Engineer: The target is a DUF4283 domain-containing protein from Fagaceae, the beech and oak family. The binder is an antibody Fv, a heavy and a light variable domain. Numbering runs sequentially along each chain as shown.

Target sequence: MEKNSLVNTGLVGKLLSDRVINKNVIKAIILKAWRTSKSVQIVDLKENIFFFKFACEGDKKRILELGPWNIEGFPLILKRWHQNLSIEDMDFSSIPIWI

Starting heavy and light chains: VH: QVQLVQSGAEVKKPGSSVKVSCKASGGIIRQLAISWVRQAPGQGLEWMGWILPVFGAANYAQKFQGRVIITADESSNTAYMELNSLKSEDTAVYYCAKGQPDEDDGLPFDLKGGLDIWGQGTMVTVSS VL: DIVLTQTPLSLPVSLGDQASISCRSSQSLLDGFGDNNLHWYLQKPGQSPKLLIYKGSNRFSGVPDRFSGSGSGTDFTLKISRVEAEDLGVYFCSQIDNNKPATFGAGTKLELK

Here is the predicted structure of the unmutated complex.
């Protein structure tokens, strides 16, 4: 059986937390809050930084559009990732604010 | 066409450290997922950890957390595994291996794929 | 950790026999992307492991069609339709999960009677 040719793109997210929170608790809360139609794979990158692999573009677009997200009282800052980017070049210092 | 060539065998005393290298050719290490797997004499395979150089991220099996450091150097196209505080139980062949490529997303490797290319192994003997 | 249980641990055969090796996972390996993330390796004496079957049933490049993988979720089987001398060695199943340690089964030694 051939693998489905799904268009999967990823997001890098940083939880701006000043306290230590159990990673598995954070992931469970994120998944509950997002309620995506398909699975999301969460990869631990660095402290409070995660890679999110979505099964479909629709879920990724919805999660980006419904932001900003607040997880356990802290902002979760999401950025699109492309293979030619590095984590060091991504800016997590601010949240878009709308009037 | 990727090949992984490891450094040579080492004999170490208990309490010392070893650093095994894994040089890639036919591919760019930044685009690989590199796992380290060891095999004690006559025993099965034991995963130690992996590195995703594109993210600068490494993850370790809990058994090795605090003793193992896995790194990659893009300029030399080489991954490294350092195991500290060696014990006789650490006598094993240490392998590096890469994950399969991924065709369906923005990553050059499959995060759950099989290990398709293995290094030749490095025997590390820990004895007093 | 995900535990992989292989049976049998030793499988004596004659050349030309069919061989069947089981791998059971403590958790489902069928992911939300539709993949069964269970892989099979052969390690011949003195050699590195080599990938045979990936994601349950896909033969890796260059692997003879006498090897086949089947199963889904927690129960997986590797079959060899007609054992040849070059097939002797130790077979391992494995899984890799980005958020949990990768694990291997204990191995099944395929050896002559």
């Amino acid at each position: 059986m051939e693998k489905n040719s799904l268009v999967n793109t990823g997001l890098v997210g940083k939880l701006l937390s000043d306290r230590v929170i159990n990673k598995n608790v954070i992931k469970a809360i994120i998944l509950k809050a997002w309620r995506t139609s398909k699975s999301v794979q969460i990869v631990d990158l660095k402290e409070n930084i995660f890679f999110f692999k979505f099964a479909c573009e629709g879920d990724k677009k919805r999660i980006l559009e419904l932001g900003p997200w607040n997880i356990e009282g802290f902002p979760l800052i999401l950025k699109r990732w492309h293979q030619n980017l590095s984590i060091e070049d991504m800016d997590f210092s601010s949240i878009p604010i709308w009037i | 066409q990727v090949q992984l060539v490891q450094s040579g065998a080492e004999v170490k005393k208990p309490g010392s450290s070893v650093k095994v290298s894994c040089k890639a050719s036919g591919g760019i290490i930044r685009q690989l997922a590199i796992s380290w797997v060891r095999q004690a004499p006559g025993q099965g395979l034991e995963w130690m950890g992996w590195i995703l150089p594109v993210f600068g991220a490494a993850n370790y099996a809990q058994k090795f957390q605090g003793r193992v450091i896995i790194t990659a150097d893009e300029s030399s196209n080489t991954a490294y595994m350092e195991l500290n505080s060696l014990k006789s139980e650490d006598t094993a062949v240490y392998y590096c291996a890469k994950g399969q490529p991924d065709e369906d997303d923005g990553l050059p490797f499959d995060l759950k794929g099989g290990l398709d290319i293995w290094g030749q192994g490095t025997m590390v003997t820990v004895s007093s | 950790d995900i535990v992989l249980t292989q049976t049998p641990l030793s499988l004596p055969v004659s050349l030309g026999d069919q061989a069947s090796i089981s791998c059971r996972s403590s958790q489902s390996l069928l992911d939300g992307f539709g993949d069964n993330n269970l892989h099979w390796y052969l390690q011949k004496p003195g050699q590195s492991p080599k990938l045979l079957i990936y994601k349950g049933s896909n033969r890796f490049s260059g692997v003879p069609d006498r090897f086949s993988g089947s199963g889904s979720g927690t129960d997986f089987t590797l079959k060899i339709s007609r054992v040849e001398a070059e097939d002797l060695g130790v077979y391992f199943c494995s899984q890799i999960d980005n958020n949990k340690p990768a694990t291997f089964g204990a191995g099944t030694k395929l050896e002559l009677k």

What does the site look like?

Analyst: It is mostly strand surface with neighboring loops. Target Leu45, Phe51, Trp81 and Ile87 form a greasy, partly aromatic patch, which faces heavy Phe55 and Leu107. Target Lys53 adds positive charge, met by heavy Asp102 and Asp105. Along target Gln41 to Asp44 the surface is more polar, and light Asn98 and Asn99 hydrogen-bond there. All structures and binding effects here are calculated estimates, and only experiments could confirm them.

Engineer: Trial 1 makes one edit to the starting design, our first parent: heavy Asp102 to Trp. What does Asp102 do beforehand?

Analyst: It forms a salt bridge with target Lys53. The edit underperforms in silico, so the parent stays. The model gives Trp102 no reliable placement. A likely reason is that a neutral ring cannot replace the acid's charge pairing with lysine.

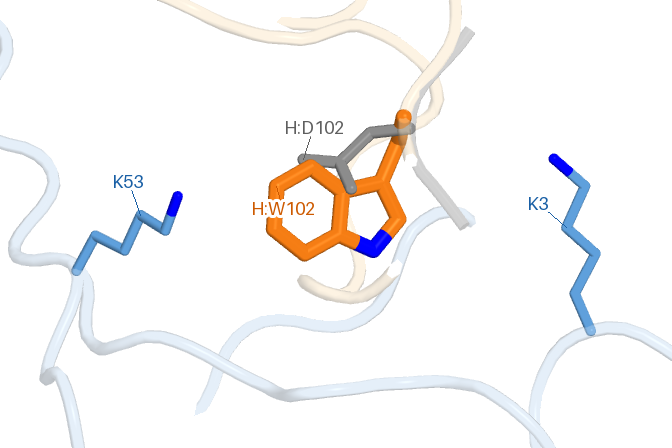
Heavy Asp102 to Trp near target Lys3 and Lys53, with the old side chain gray, the new one orange and the target blue. Only one of the repeated predictions is pictured each time, with dashes for its possible hydrogen bonds; only those that persist from model to model count as bonds in the text.

Engineer: Trial 2 is heavy Phe55 to Leu. Phe55 sits in CDR-H2, against target Leu45, Phe51, Trp81 and Ile87. Is leucine enough?

Analyst: The calculation disfavors it, and Phe55 is kept. Leu55 has no dependable position in the model. Leucine is greasy too, but smaller and without a ring, so it probably fills this aromatic patch less well.

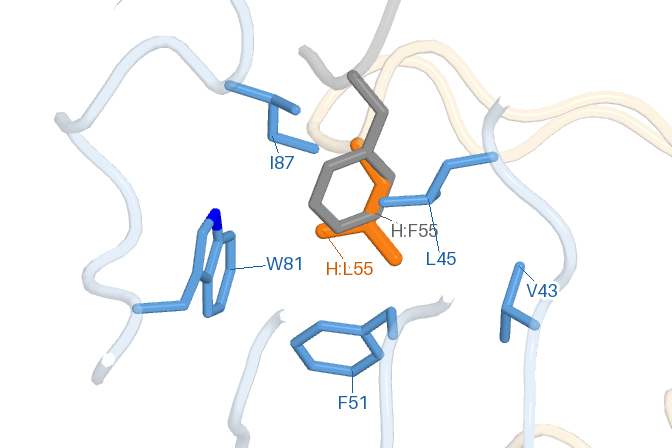
Heavy Phe55 to Leu beside target Val43, Leu45, Phe51, Trp81 and Ile87.

Engineer: Trial 3 pairs two edits: heavy Asp105 to Tyr and light Asn98 to Asp. What do the old residues touch?

Analyst: Heavy Asp105 contacts target Lys53 and forms a salt bridge with it. Light Asn98 hydrogen-bonds to target Gln41 and to the backbone of Ile42, and touches Val43. Together, the edits come out ahead in the prediction, and the pair becomes the new parent.

Tyr105 now lies against target Lys53 and Ala55, while Asp98 keeps the Gln41 hydrogen bond. Heavy Leu107 also reaches Lys53, and heavy Phe109 meets Phe51, though heavy Asp104 loses its salt bridge with Lys3. Tyrosine's larger surface may help, but nothing here separates the two edits.

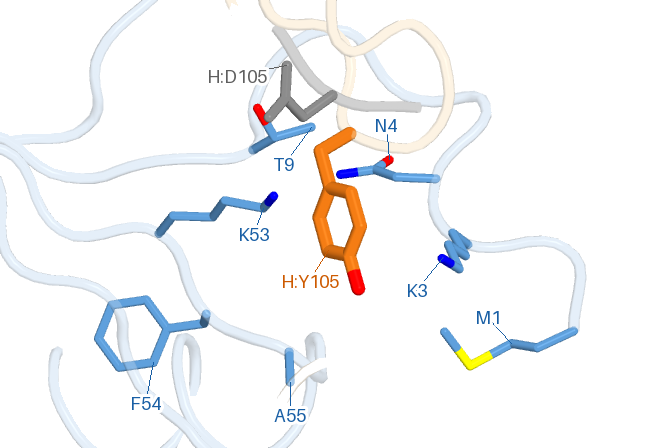
Heavy Asp105 to Tyr among target Lys3, Asn4, Thr9, Lys53 and Ala55.

Engineer: Trial 4 trims that newly engaged phenylalanine: heavy Phe109 to Leu. It rests on target Phe51.

Analyst: This edit is far inferior by the score, and the parent is unchanged. Leu109 cannot be placed with confidence. Losing the aromatic ring next to Phe51 is the probable cost.

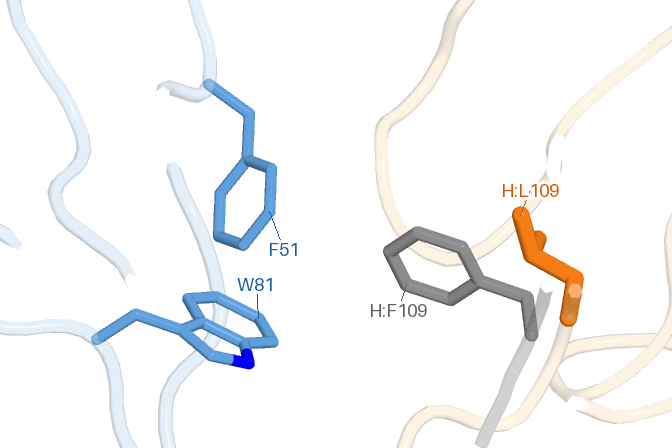
Heavy Phe109 to Leu facing target Phe51 and Trp81.

Engineer: In trial 5, heavy Tyr105 becomes Ile. The tyrosine covers target Lys53 and Ala55. Does a compact greasy side chain serve as well?

Analyst: It comes out behind in the prediction, so Tyr105 remains. Ile105 touches target Thr9 and Lys53 but not Ala55. Heavy Leu107 also lets go of Lys53, and heavy Phe109 of Phe51. Isoleucine has no aromatic ring, and the lost neighboring contacts probably matter as well.

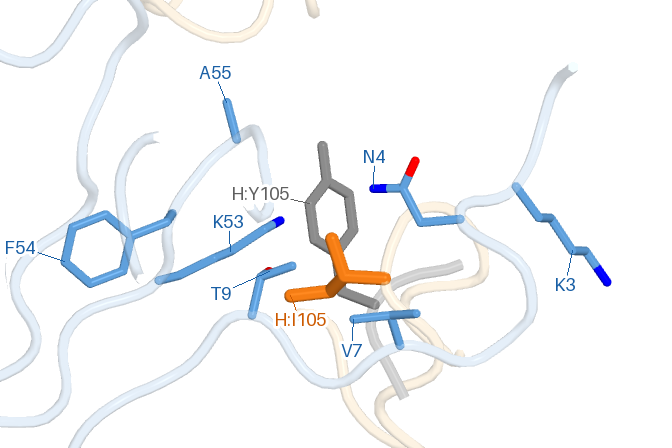
Heavy Tyr105 to Ile near target Thr9, Lys53, Phe54 and Ala55.

Engineer: Trial 6 brings in two tyrosines: heavy Phe55 to Tyr and light Asp98 to Tyr. Phe55 still fills the greasy patch, and Asp98 hydrogen-bonds to target Gln41 while touching Gln41 and Val43.

Analyst: The pair is strongly disfavored by the calculation, and neither edit is carried forward. Neither tyrosine settles into a trustworthy position. Tyr55 would bring a polar hydroxyl to a greasy patch, which may hurt, but the trial cannot say which edit does the damage.

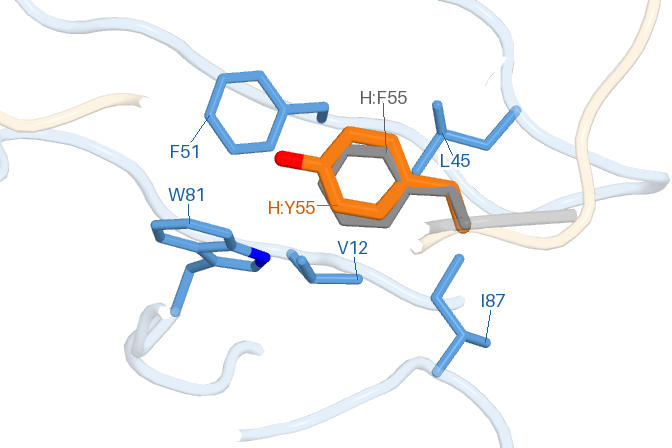
Heavy Phe55 to Tyr beside target Val12, Leu45, Phe51, Trp81 and Ile87.

Engineer: Trial 7 returns to heavy Tyr105, against target Lys53 and Ala55, and makes it Trp. That keeps an aromatic ring and adds size.

Analyst: Tryptophan underperforms the parent in silico, and tyrosine stays. Trp105 meets target Thr9 and Lys53, again without Ala55, and the same Leu107 and Phe109 contacts disappear. Aromatic character alone is evidently not enough; the extra bulk may disturb the neighbors.

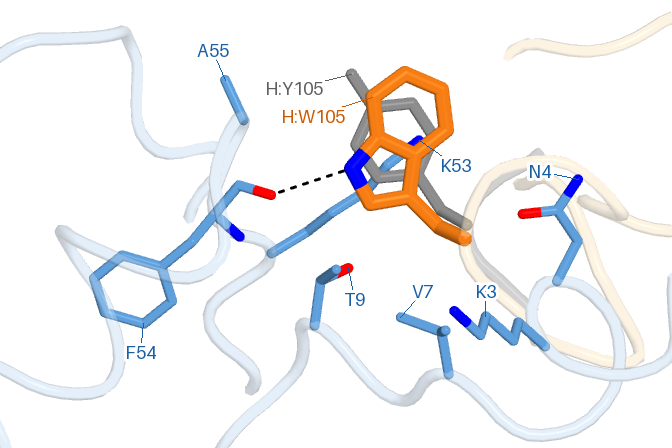
Heavy Tyr105 to Trp near target Val7, Thr9, Lys53 and Ala55.

Engineer: Trial 8 moves to CDR-L1, with light Gly32 to Leu. Glycine has no side chain, so what does it contribute?

Analyst: Its backbone hydrogen-bonds to target Ser39. Leucine is far inferior by the score, and Gly32 is retained. The new side chain has no well-defined placement. A bulky, greasy group beside a polar serine is a plausible problem.

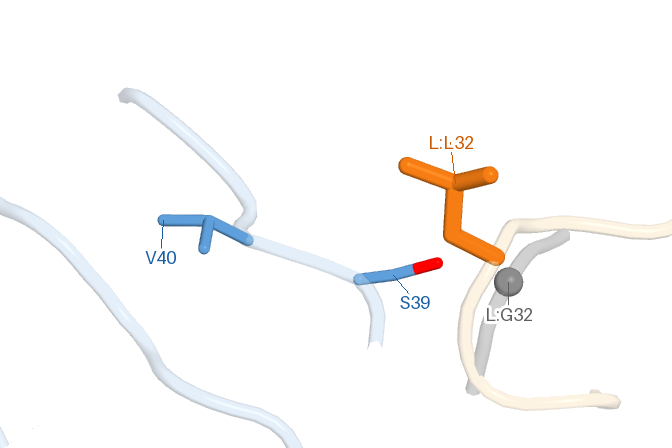
Light Gly32 to Leu near target Ser39 and Val40, with the variant laid onto the earlier design's pose.

Engineer: Trial 9 enlarges a small CDR-H2 residue: heavy Ala57 to Ile. The alanine sits against target Leu45.

Analyst: The edit falls far behind in the prediction, so alanine stays. Ile57 finds no position the model trusts. Greasiness suits Leu45, so the added size is the likelier fault.

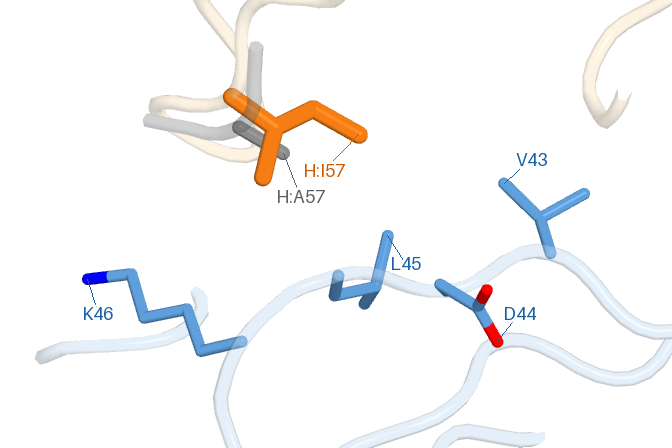
Heavy Ala57 to Ile near target Val43, Asp44, Leu45 and Lys46.

Engineer: Trial 10 combines light Gly32 to Ser with light Asp98 to Glu. At this point Gly32 offers its backbone to target Ser39, and Asp98 contacts Gln41 and Val43, with a hydrogen bond to Gln41.

Analyst: As a pair they are disfavored by the calculation, and the parent holds. Ser32 makes only marginal contact with Ser39 and Gln41, and Glu98 keeps Val43 but gives up Gln41. Light Asp31 gains a hydrogen bond to Gln41, while heavy Leu107 leaves Lys53 and heavy Phe109 leaves Phe51. Those losses may explain the result, but the blame cannot be divided.

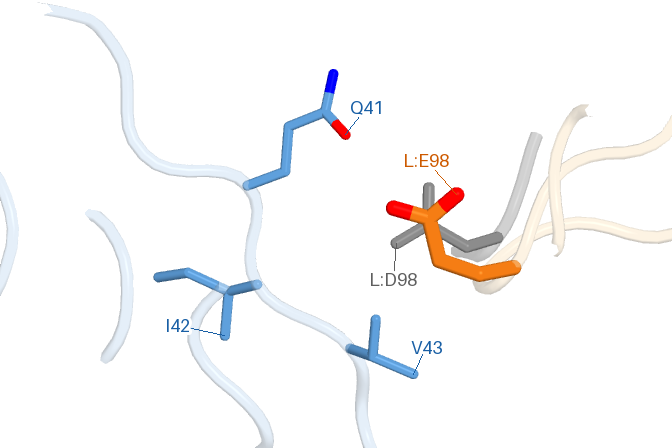
Light Asp98 to Glu beside target Gln41, Ile42 and Val43.

Engineer: Trial 11 tests light Gly32 to Asn alone, at the same backbone hydrogen bond to target Ser39.

Analyst: The score shows practically no difference, so the edit is not adopted. Asn32 keeps the backbone hydrogen bond and adds side-chain contact with Ser39. Elsewhere, heavy Arg30 hydrogen-bonds to the backbone of Asn84, heavy Phe55 touches Val12 and heavy Leu107 touches Asn8. A polar side chain seems tolerable next to serine, yet the extra contacts bring no predicted gain.

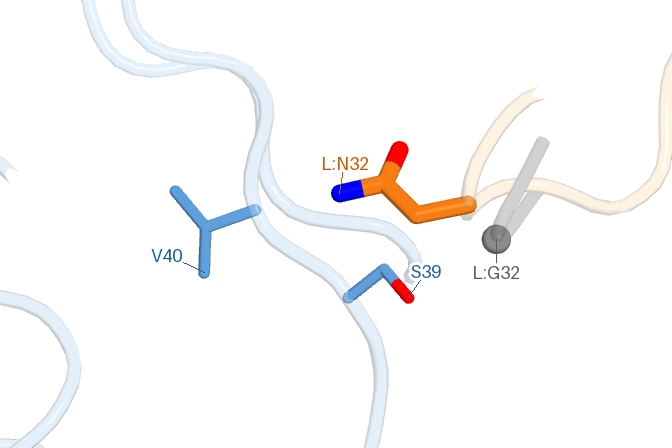
Light Gly32 to Asn near target Ser39 and Val40.

Engineer: Trial 12 is light Asn99 to Asp, in CDR-L3. The asparagine hydrogen-bonds to target Lys27 and to the backbone of Ile42.

Analyst: Aspartate outperforms in silico and joins the parent. Oddly, Asp99 has only a glancing contact with Lys27, and the old hydrogen bonds are gone. Heavy Arg30 gains one to the backbone of Asn84. Negative charge near a lysine could help, but the contacts do not fully explain the improvement.

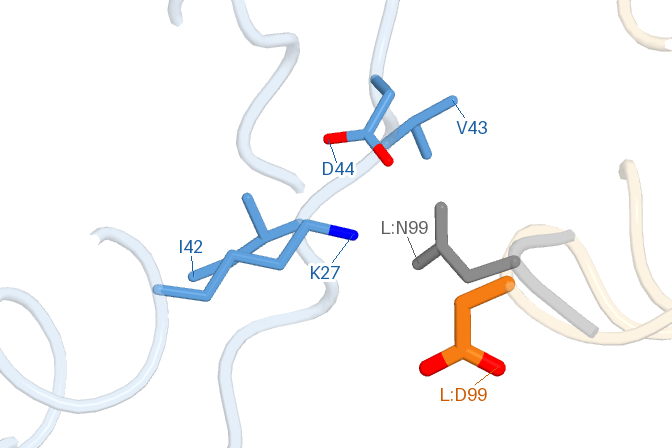
Light Asn99 to Asp near target Lys27, Ile42, Val43 and Asp44.

Engineer: Trial 13 swaps one positive residue for another: heavy Lys112 to Arg. Lys112 lies against target Gln41.

Analyst: The two are level in the prediction, and lysine is kept. Arg112 rests on Gln41 just as lysine does, although heavy Arg30 loses its hydrogen bond to Asn84. Equal charge and similar length probably make the swap neutral.

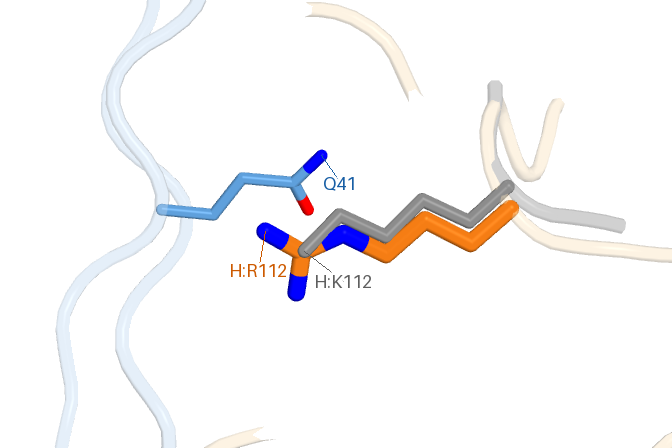
Heavy Lys112 to Arg beside target Gln41.

Engineer: Trial 14 edits light Asp98 to Leu. The aspartate still hydrogen-bonds to target Gln41 and touches Gln41 and Val43.

Analyst: Leucine is superior by the score, so this design becomes the parent. Leu98 sits against Val43, a sensible match of greasy surfaces. Light Asp97 now hydrogen-bonds to Gln41, and heavy Asp110 forms a salt bridge with Lys53. On the debit side, heavy Lys112 comes close to Lys53, like charge to like, and heavy Leu111 loses Val43.

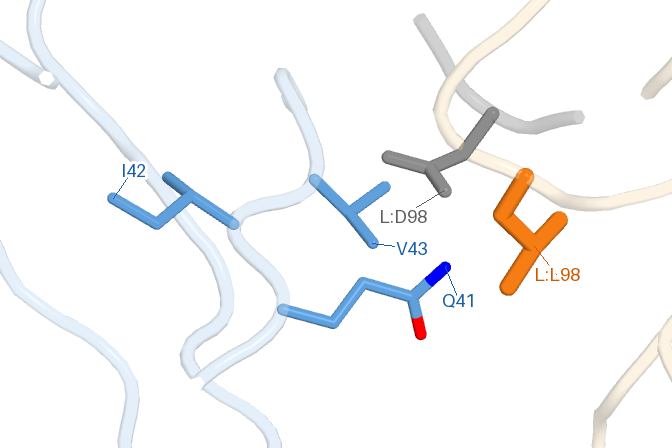
Light Asp98 to Leu beside target Gln41, Ile42 and Val43.

Engineer: Trial 15 revisits light Gly32, now as Thr. The glycine's backbone hydrogen bond to target Ser39 is still there.

Analyst: Threonine comes out behind, and glycine stays. Thr32 preserves that hydrogen bond and touches Ser39, and heavy Asn59 gains a hydrogen bond to the backbone of Asp44. Light Phe33, however, loses its contact with Ser39. That may contribute, but the contacts alone do not settle it.

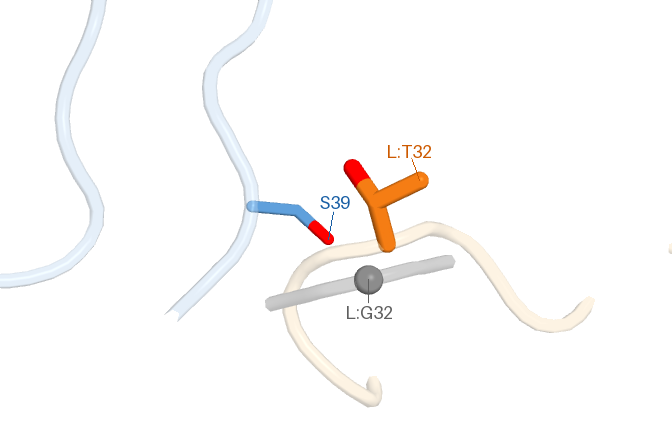
Light Gly32 to Thr beside target Ser39.

Engineer: Trial 16 joins heavy Arg30 to Tyr with heavy Phe55 to Leu. Arg30 hydrogen-bonds to the backbone of target Asn84, and Phe55 now spans Val12, Leu45, Phe51, Trp81 and Ile87.

Analyst: The combination is heavily disfavored by the calculation and is dropped. Tyr30 holds no lasting contact with the target. Leu55 keeps Leu45, Phe51 and Trp81 but misses Val12 and Ile87, as might be expected of a smaller side chain. How much each edit costs remains unknown.

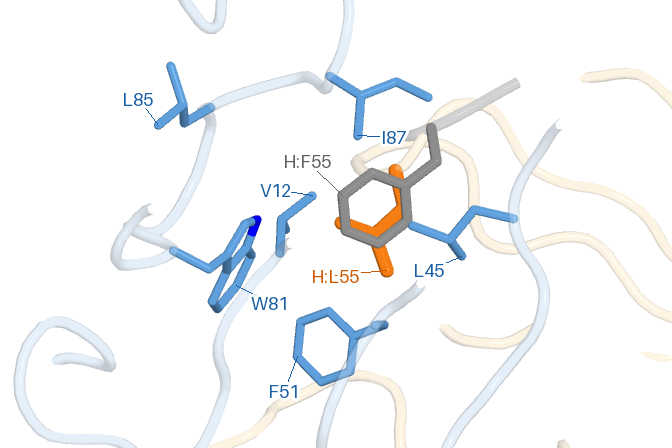
Heavy Phe55 to Leu among target Val12, Leu45, Phe51, Trp81 and Ile87.

Engineer: Trial 17 puts heavy Tyr105 back to Asp and edits light Gly32 to Ser. What is at stake?

Analyst: Tyr105 covers target Lys53 and Ala55, and its backbone hydrogen-bonds to Thr9. Gly32 has its backbone hydrogen bond to Ser39. The double edit is inferior by the score, and the parent stands. Asp105 regains a salt bridge with Lys53 but loses Ala55 and Thr9. Ser32 only grazes Ser39, and light Phe33 loses Ser39 and Val40. Heavy Asp110 already pairs with Lys53, so another acid may add little, though the edits are not separated.

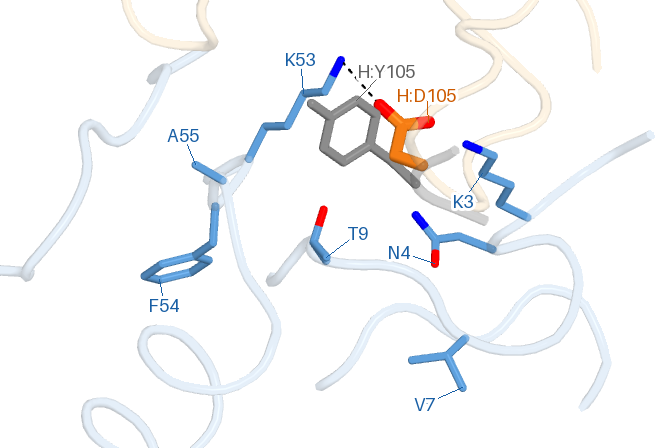
Heavy Tyr105 to Asp near target Thr9, Lys53, Phe54 and Ala55.

Engineer: Which design finishes on top, and how does it differ from the start?

Analyst: The design from trial 14, with heavy Tyr105, light Leu98 and light Asp99. It is predicted to be far better than the start, with moderate confidence in its modelled interface.

Final heavy and light chains: VH: QVQLVQSGAEVKKPGSSVKVSCKASGGIIRQLAISWVRQAPGQGLEWMGWILPVFGAANYAQKFQGRVIITADESSNTAYMELNSLKSEDTAVYYCAKGQPDEDYGLPFDLKGGLDIWGQGTMVTVSS VL: DIVLTQTPLSLPVSLGDQASISCRSSQSLLDGFGDNNLHWYLQKPGQSPKLLIYKGSNRFSGVPDRFSGSGSGTDFTLKISRVEAEDLGVYFCSQIDLDKPATFGAGTKLELK

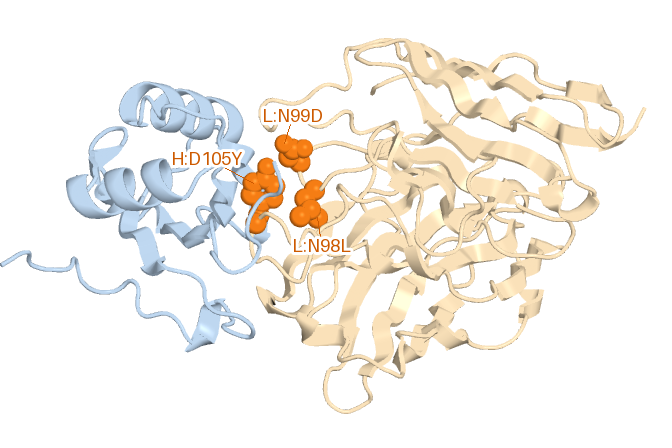
The whole final complex, target pale blue and binder pale orange, with the side chains that differ from the start as orange spheres.

Engineer: So what does this target want from a binder?

Analyst: The predictions favor aromatic side chains over the greasy patch. Heavy Phe55 should stay phenylalanine: leucine loses alone and in a pair, and tyrosine fails in a pair. Heavy Phe109 also needs its ring. Heavy Ala57 should stay small against Leu45.

Near Lys53, keep acids at heavy 102 and 110; Asp102 is tested directly, whereas Asp110 is supported only by its modelled salt bridge. At heavy 105, tyrosine beats isoleucine and tryptophan, while its advantage over aspartate is seen only alongside other edits.

On the light chain, position 98 prefers leucine to aspartate against Val43, and position 99 prefers aspartate to asparagine for reasons still unclear. Glycine is a sound choice at 32: asparagine matches it, leucine and threonine do worse, and serine appears only in losing pairs. Heavy 112 accepts lysine or arginine. Avoid bulk at heavy 57, greasy bulk at light 32, and trading aromatic rings for smaller side chains at heavy 55 or 109.